Designing an antibody against a bacterial RNA-binding S4 domain protein

How does an antibody hold a surface where positive charges sit beside greasy side chains and exposed backbone? Covering nonpolar groups is favorable, but every charged or polar group taken out of water needs a new partner. That is the problem posed by our target, a bacterial RNA-binding S4 domain protein.

Target sequence: MTTESQTLTLLPGEEFIELYKVLKVQSMTSGGGEAKMVISEGLVTVDGEVETRKRKKVIAGQVVSYNGESVTIVAE

Starting antibody Fv: VH: QVQLVQSGAEVKKPGASVKVSCKASGYTFHNSFLHWVRQAPGQGLEWMGYINPLLDVVKYNEKFRGKATMTSDTSASTAYMELSSLRSDDTAVYYCAREALYSDYIDYWGQGTTVTVSS VL: DIVMTQSPSTLSASVGDRVTITCKASQDVDDFLAWYQQKPGKAPKLLISDATSLQSGVPSRFSGSGSGTEFTLTISSLQPDDFATYFCQQHENIPWTFGQGTKLEIK

Here is the predicted structure of the unmutated complex.
Amino acid sequence: MTTESQTLTLLPGEEFIELYKVLKVQSMTSGGGEAKMVISEGLVTVDGEVETRKRKKVIAGQVVSYNGESVTIVAE
Amino acid sequence: QVQLVQSGAEVKKPGASVKVSCKASGYTFHNSFLHWVRQAPGQGLEWMGYINPLLDVVKYNEKFRGKATMTSDTSASTAYMELSSLRSDDTAVYYCAREALYSDYIDYWGQGTTVTVSS
Amino acid sequence: DIVMTQSPSTLSASVGDRVTITCKASQDVDDFLAWYQQKPGKAPKLLISDATSLQSGVPSRFSGSGSGTEFTLTISSLQPDDFATYFCQQHENIPWTFGQGTKLEIK
């Protein structure tokens, strides 16, 4: 298994990004629809804990993981 | 003030190619997706795909895979769409459109580029 | 692909009327639906995102409702500037798909 770790910088003035958008922006899924589906199926974690809310607000310092890939949210 | 300014109208013969440009201003180019949507004369809107300039990743509507090629040049804040092997049924207005800061919807549209394919 | 079906295809109305346009999705799209206004020779303009969220600068006489598979756009008191074609668009999944449009004409 190969684990990739990347960062996603929040947009100027934003304190969070919704979970499904993290997966879409980082191309961790084939698009927003797959992102929403895999979250609701319990396949995505935030800081190691399963998260099923598609619009979960993810803040700087948190780590989103799916399918062996991880993204750390960073402040601008 | 977000702006998307597209290249001018094109008249092409069947079999030719055309490359439409979309120059963005008023926001940080790589922080948003750019979509392409077409509208044939008297018809509705068809989504063609988008480019994520941050990752240089493109997602196509499968209907247009092989017909359209989407690219971007972040240093010029410009997206491009090339249409190959043009046919008369490719005649349409082609729009570029911005996805609202990763909002998963389109908030600003370019003025459109009319591509006419005639023998 | 998710098919979006609008009704009616054409609607004739007078200034001051309340009008309602309906959009049906072939699959559940939650609240991931947008409405656009398009005038002849112009690009579409976003009115509503996420089924009910009014875009900044859009008059409050426009409102959206619905979730799942059935959605409505309502104009509470029609103004001369509102005569246009209206499209719904699902943004649940790619390919993003649009309704066929509803042309709103002056009576």

Every structure here, like every gain, loss or tie, is a computational estimate rather than a measurement. Binder residues are marked heavy or light, and numbering is sequential along each chain. Each design is compared with the parent sequence, meaning the best one so far.

1. Is heavy Leu55Lys enhancing, neutral or detrimental for affinity? Result: Strongly enhancing, by prediction. In CDR-H2, the leucine rests against target Gln26, while the lysine reaches both Gln26 and Ser27. A flexible side chain with a charged tip probably suits these polar neighbors better than a purely greasy one. This design becomes the parent sequence.

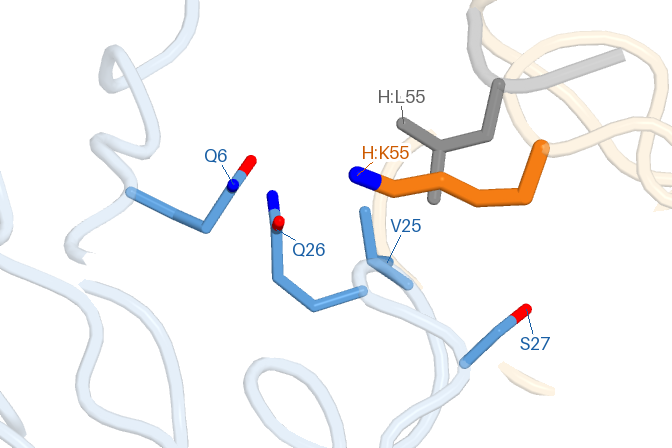
Heavy Leu55Lys, with the old side chain in gray, the new one in orange, and target Gln6, Val25, Gln26 and Ser27 in blue. Each close-up shows one of several predicted models, with close polar atoms joined by dashes; the text follows the consensus of the predictions, so the two can differ.

2. With heavy Pro53Leu and light Phe32Gln, does the antibody bind more tightly or more loosely? Result: Much more tightly, as modelled. Heavy position 53 has no steady target contact either way. In CDR-L1, Phe32 lies against target Tyr20, Lys36 and Arg55, whereas glutamine only grazes Lys36. Heavy Asp104 also lets go of target Tyr20 and Lys36, but heavy Val57, Leu101 and Tyr102 gain contacts with target Ser27, Val25 and the Leu11 backbone, respectively. The antibody may be settling differently, though neither change can take the credit alone. Both are carried forward.

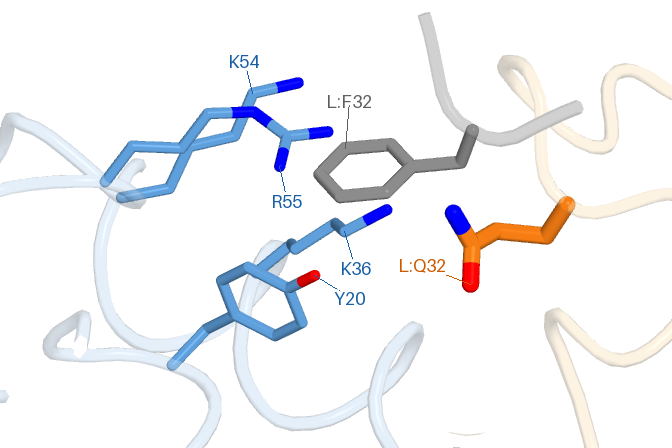
Light Phe32Gln beside target Tyr20, Lys36, Lys54 and Arg55.

3. Suppose the parent sequence acquires heavy Lys55Phe: which way does binding move? Result: Sharply downward, the prediction says. In the current parent, the lysine hydrogen-bonds to target Gln6 and touches Gln26. Phenylalanine keeps only the latter contact, and heavy Leu101 loses target Leu11. As with leucine, a nonpolar side chain seems a poor match for this polar spot. Lysine stays.

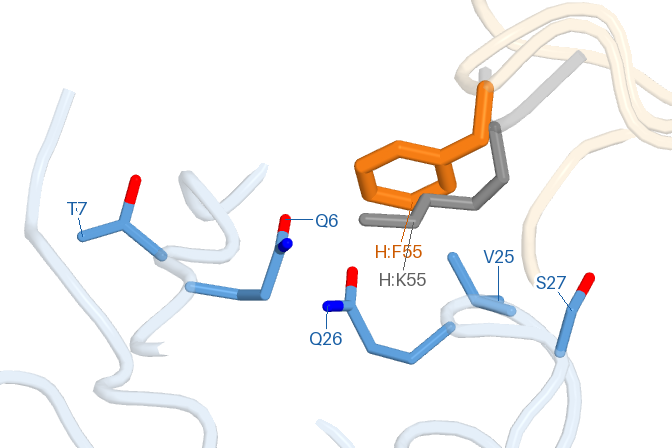
Heavy Lys55Phe near target Gln6, Gln26 and Ser27.

4. Does heavy Asp104Trp affect binding? Result: It seems to: predicted binding weakens greatly. This CDR-H3 aspartate forms a salt bridge with target Lys24. Tryptophan gives that up and spreads across target Tyr20, Lys21, Lys24, Gly31 and Gly32, while heavy Tyr102 loses its hydrogen bond to target Leu11 and its contact with Glu14. The bulky ring may gain surface at the price of disturbing its own loop. The change is dropped.

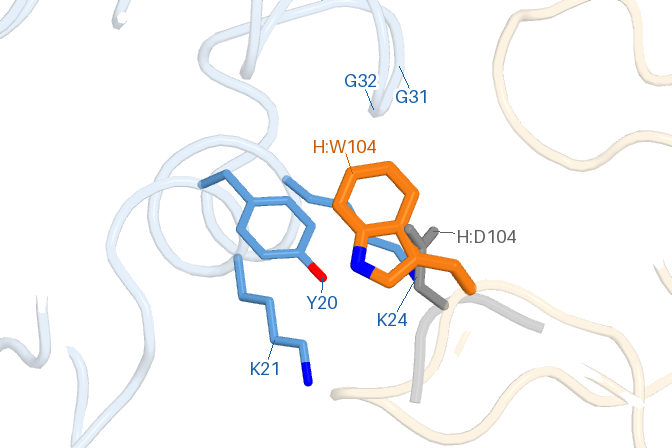
Heavy Asp104Trp among target Tyr20, Lys21, Lys24, Gly31 and Gly32.

5. How would you classify heavy Tyr50His: enhancing, neutral or detrimental? Result: Detrimental to computed affinity. Both CDR-H2 side chains hydrogen-bond to the backbone of target Ser30, so that bond does not explain the difference. Light Ile94 loses its contact with the same serine, hinting that the smaller ring supports its surroundings less well. The parent sequence stands.

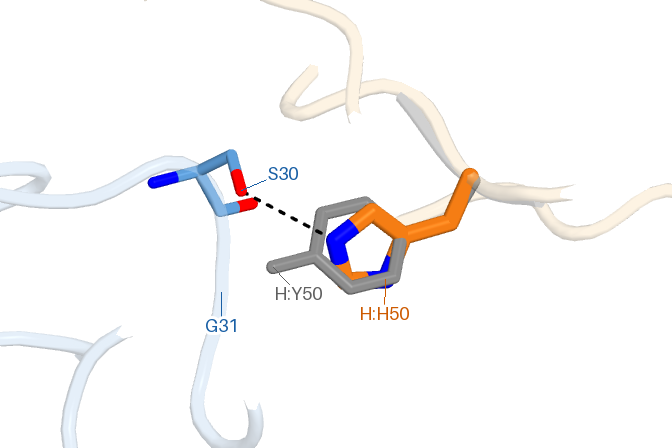
Heavy Tyr50His by target Ser30 and Gly31, with the old binder laid onto the new pose.

6. Do heavy Asn52Phe, heavy Ser103Asp and light Glu92Asn together tighten or loosen the hold? Result: They are predicted to loosen it greatly. Heavy Asn52 hydrogen-bonds to target Ser27 and the Val25 backbone, whereas phenylalanine merely leans on Val25. Light Asn92 keeps the backbone bond to target Gly33 but lacks glutamate's salt bridge to Lys36, which pairs with light Asp31 instead. Heavy position 103 just brushes target Lys21 either way. Lost polar partnerships are a plausible cause, though we cannot divide the blame. None of the changes is kept.

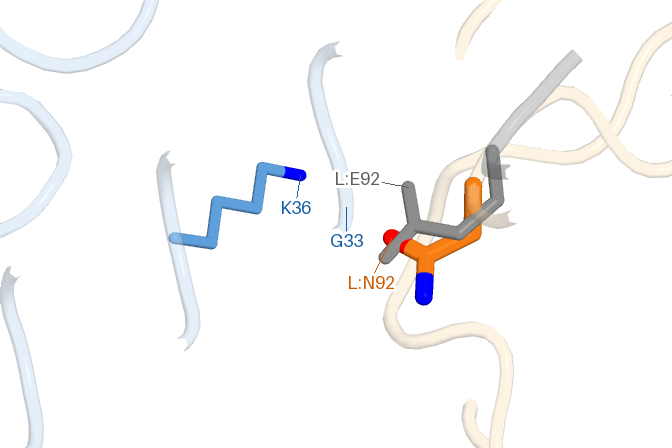
Light Glu92Asn with target Gly33 and Lys36.

7. If we introduce heavy Asn31Arg and light Asp31Pro, where does binding go? Result: Far downward, by computation. In CDR-H1, arginine trades asparagine's contact with target Leu11 for a hydrogen bond to the Thr9 backbone. Heavy Tyr102 likewise moves its bond from target Leu11 to Thr9. In CDR-L1, proline removes a salt bridge to target Arg55. Either disturbance could account for the drop, and both changes are discarded.

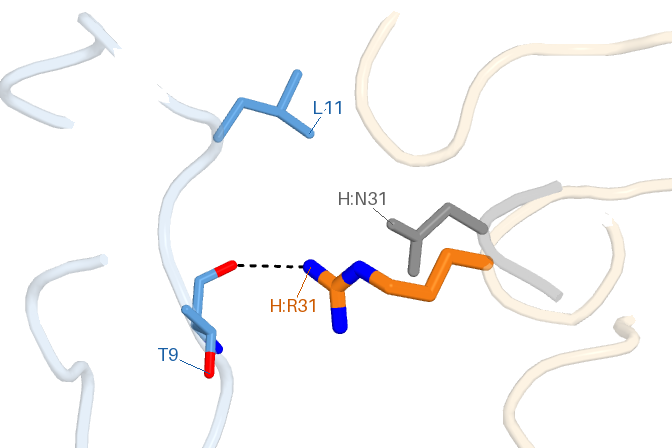
Heavy Asn31Arg beside target Thr9 and Leu11.

8. Do heavy Leu101Trp and light Glu92Tyr make a difference? Result: Apparently so: modelled binding weakens. Tryptophan keeps leucine's contacts with target Leu11 and Val25 and adds Leu8. Tyrosine, in CDR-L3, retains the contacts with target Gly33 but cannot form the salt bridge to Lys36. The added packing, and a new hydrogen bond from light Gln32 to that lysine, may not repay the missing charge. We keep the parent sequence.

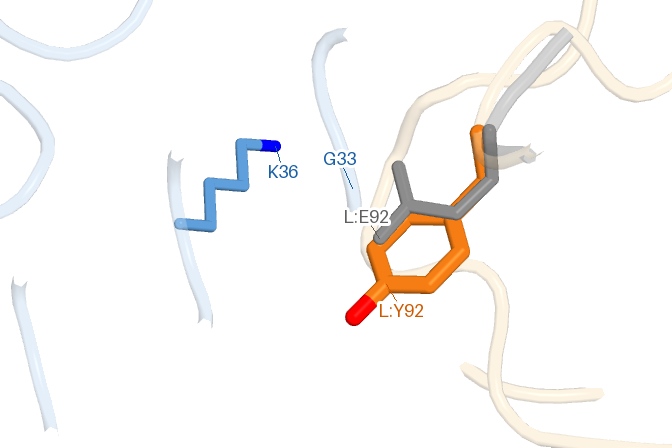
Light Glu92Tyr near target Gly33 and Lys36.

9. Taken together, are heavy Tyr50Trp, Lys59Glu and Asp104Ser enhancing, neutral or detrimental? Result: Enhancing, in the prediction. Heavy Trp50 exchanges a hydrogen bond to the target Ser30 backbone for packing against Lys24 and Gly31. Heavy Glu59 still touches target Ser30 and adds a hydrogen bond to it. Heavy Ser104 surrenders the salt bridge to target Lys24, so that bridge is dispensable in this company, and bulk looks the likelier trouble with the earlier tryptophan there. The individual contributions are unresolved, and all three changes enter the parent sequence.

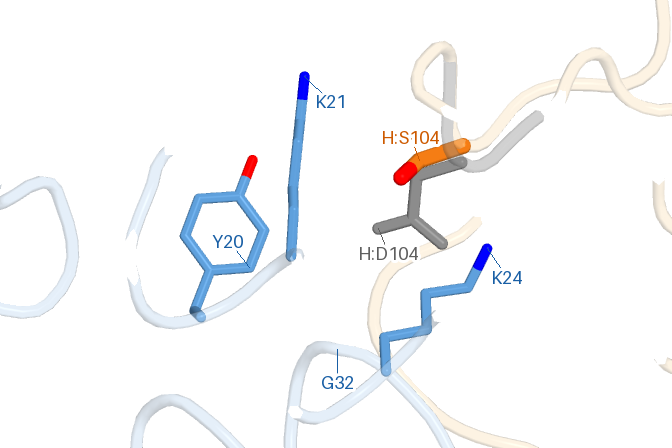
Heavy Asp104Ser with target Tyr20, Lys21, Lys24 and Gly32.

10. Would a design with heavy Leu101Tyr and light Glu92Tyr bind more tightly or more loosely? Result: Much more loosely, as computed. Heavy Tyr101 keeps target Val25 but loses Leu11, which also slips away from heavy Asn31. Light Tyr92 again forfeits the salt bridge to target Lys36. A nonpolar contact and a charge pair vanish together, and either may matter. Neither change is retained.

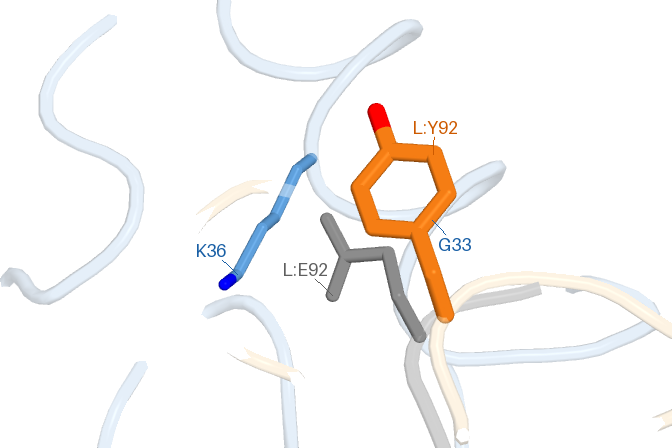
Light Glu92Tyr alongside target Gly33 and Lys36.

11. Imagine heavy Leu101His, heavy Tyr102Leu and light Asn93Val together: which direction does affinity take? Result: Steeply downward, by prediction. Histidine holds target Leu11 but loses Val25. Leucine at heavy 102 lacks tyrosine's hydroxyl and reach, and both the hydrogen bond to the target Leu11 backbone and the Glu14 contact disappear. Light position 93 goes from marginal contact to nothing steady. That points toward CDR-H3, without proving it. The parent sequence is unchanged.

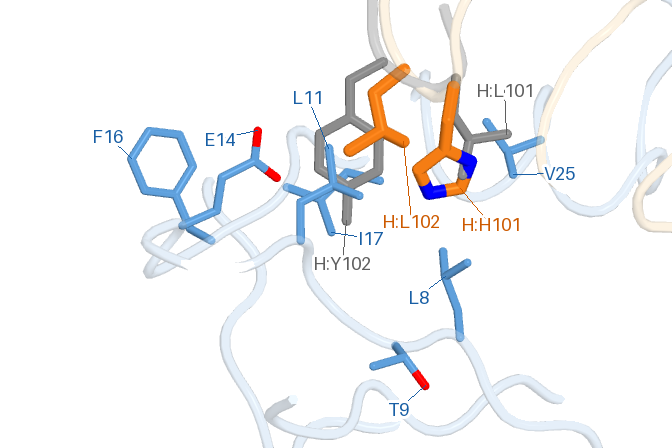
Heavy Tyr102Leu and Leu101His among target Leu11, Glu14, Ile17 and Val25.

12. Does heavy Val57Gln alter binding? Result: It doesn't appear to; predicted affinity is about the same. This CDR-H2 valine sits against target Ser27, and glutamine hydrogen-bonds to it instead. Heavy Ser104 also gains a bond to target Lys24. New hydrogen bonds may only repay the cost of displacing water. Valine remains.

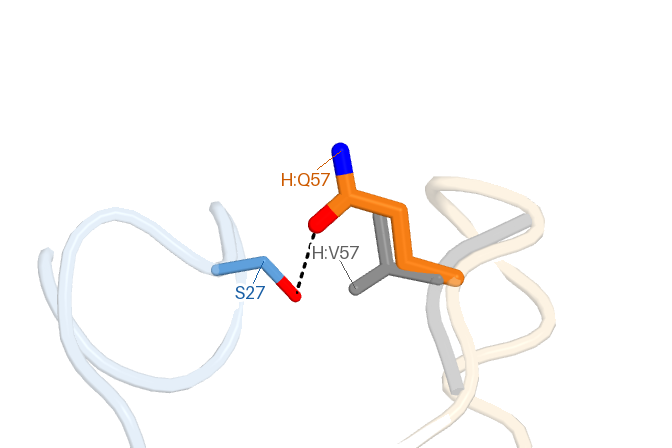
Heavy Val57Gln next to target Ser27.

13. Where does heavy Asn52Phe fall on its own: enhancing, neutral or detrimental? Result: Severely detrimental, as modelled. The phenylalanine cannot be placed reliably, so its contacts are unknown. Its ring cannot reproduce asparagine's hydrogen bonds to target Ser27 and the Val25 backbone, which suggests that this position needs a small polar group. Asparagine stays.

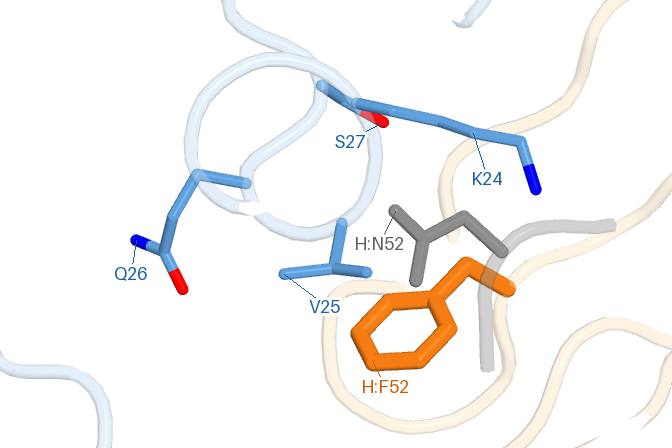
Heavy Asn52Phe near target Lys24, Val25, Gln26 and Ser27, with the variant laid onto the earlier design's pose.

14. Does light Ile94Leu make binding tighter or looser? Result: Neither; it is expected to bind about as well. At this CDR-L3 position, both isomers rest on target Ser30, so the contact seems indifferent to where the side chain branches. The parent sequence keeps isoleucine.

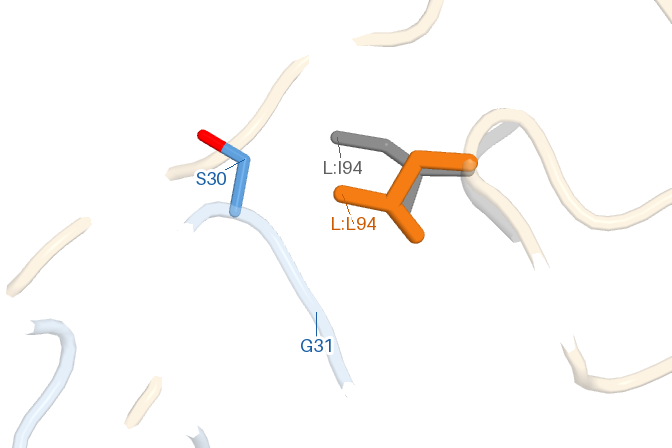
Light Ile94Leu beside target Ser30 and Gly31.

15. Were the parent sequence to take on heavy Leu54Ile and Ser103Ala, how would binding move? Result: Downward, according to the prediction. Both positions only skim the target, before and after. Nearby, however, heavy Tyr102 shifts its hydrogen bond from target Leu11 to Thr9, leaving Glu14 for Leu8 and Val25, and heavy Asn31 loses target Leu11. The cost may be indirect, through a rearrangement resembling that in design 7. Both changes are set aside.

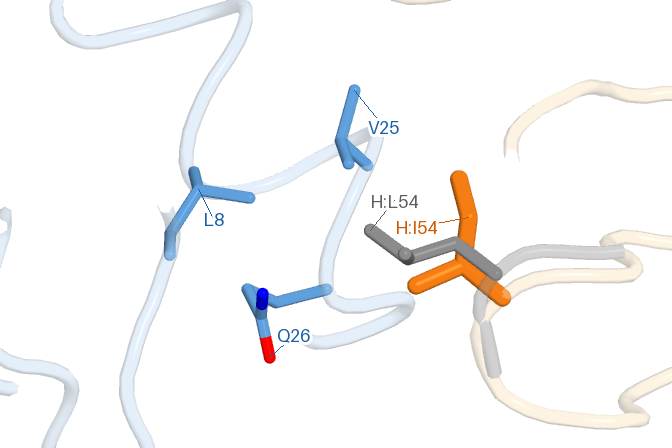
Heavy Leu54Ile with target Leu8, Val25 and Gln26.

16. Does heavy Glu99Phe have any effect? Result: It seems to: computed binding weakens greatly. This CDR-H3 glutamate supplies the parent's only salt bridge to target Lys24. The modelled position of phenylalanine is too uncertain to interpret, but leaving a covered lysine without a countercharge would plausibly be costly. Glutamate is retained.

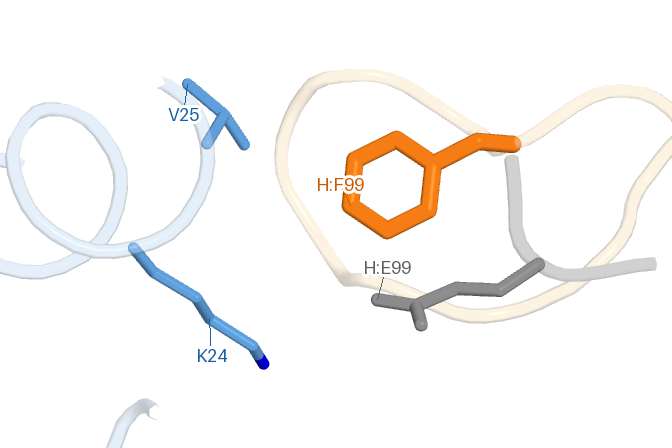
Heavy Glu99Phe near target Lys24 and Val25.

The best overall is design 9, which carries heavy Tyr50Trp, Pro53Leu, Leu55Lys, Lys59Glu and Asp104Ser, plus light Phe32Gln. It is predicted to bind far better than the starting antibody, with a confidently modelled interface.

Final sequence: VH: QVQLVQSGAEVKKPGASVKVSCKASGYTFHNSFLHWVRQAPGQGLEWMGWINLLKDVVEYNEKFRGKATMTSDTSASTAYMELSSLRSDDTAVYYCAREALYSSYIDYWGQGTTVTVSS VL: DIVMTQSPSTLSASVGDRVTITCKASQDVDDQLAWYQQKPGKAPKLLISDATSLQSGVPSRFSGSGSGTEFTLTISSLQPDDFATYFCQQHENIPWTFGQGTKLEIK

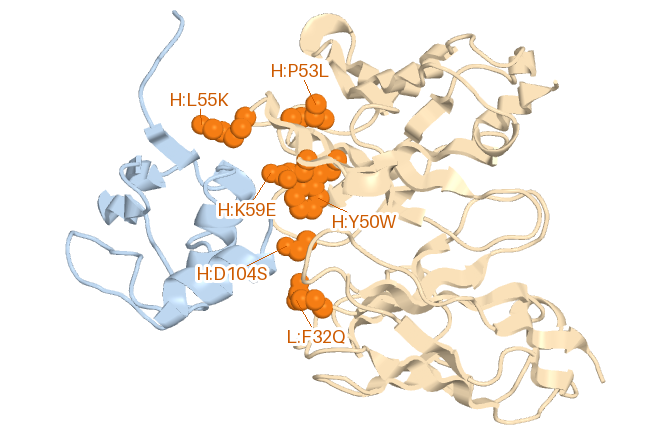
The whole final complex, with the target in pale blue, the binder in pale orange and the side chains that differ from the start as orange spheres.

So what does this target want? The predictions favor acidic partners for its positive charges: heavy Glu99 for target Lys24, light Glu92 for target Lys36, and light Asp30 and Asp31 for target Arg55. Over target Leu11 and Val25, they favor a cover made of heavy Phe33, Leu101 and Tyr102, with the tyrosine also bonded to the Leu11 backbone. In CDR-H2, they favor polar Asn52 and Lys55 facing target Val25 through Ser27 and, as a group, heavy Trp50 and Glu59 with a small Ser104 in CDR-H3.

Heavy 57 and light 94 tolerate the alternatives tried. The predictions argue against phenylalanine at heavy 52, 55 or 99, histidine at heavy 50 and tryptophan at heavy 104. Less directly, since the evidence comes from combined changes, they discourage removing the charge at light 92 or loosening the heavy chain's hold on target Leu11.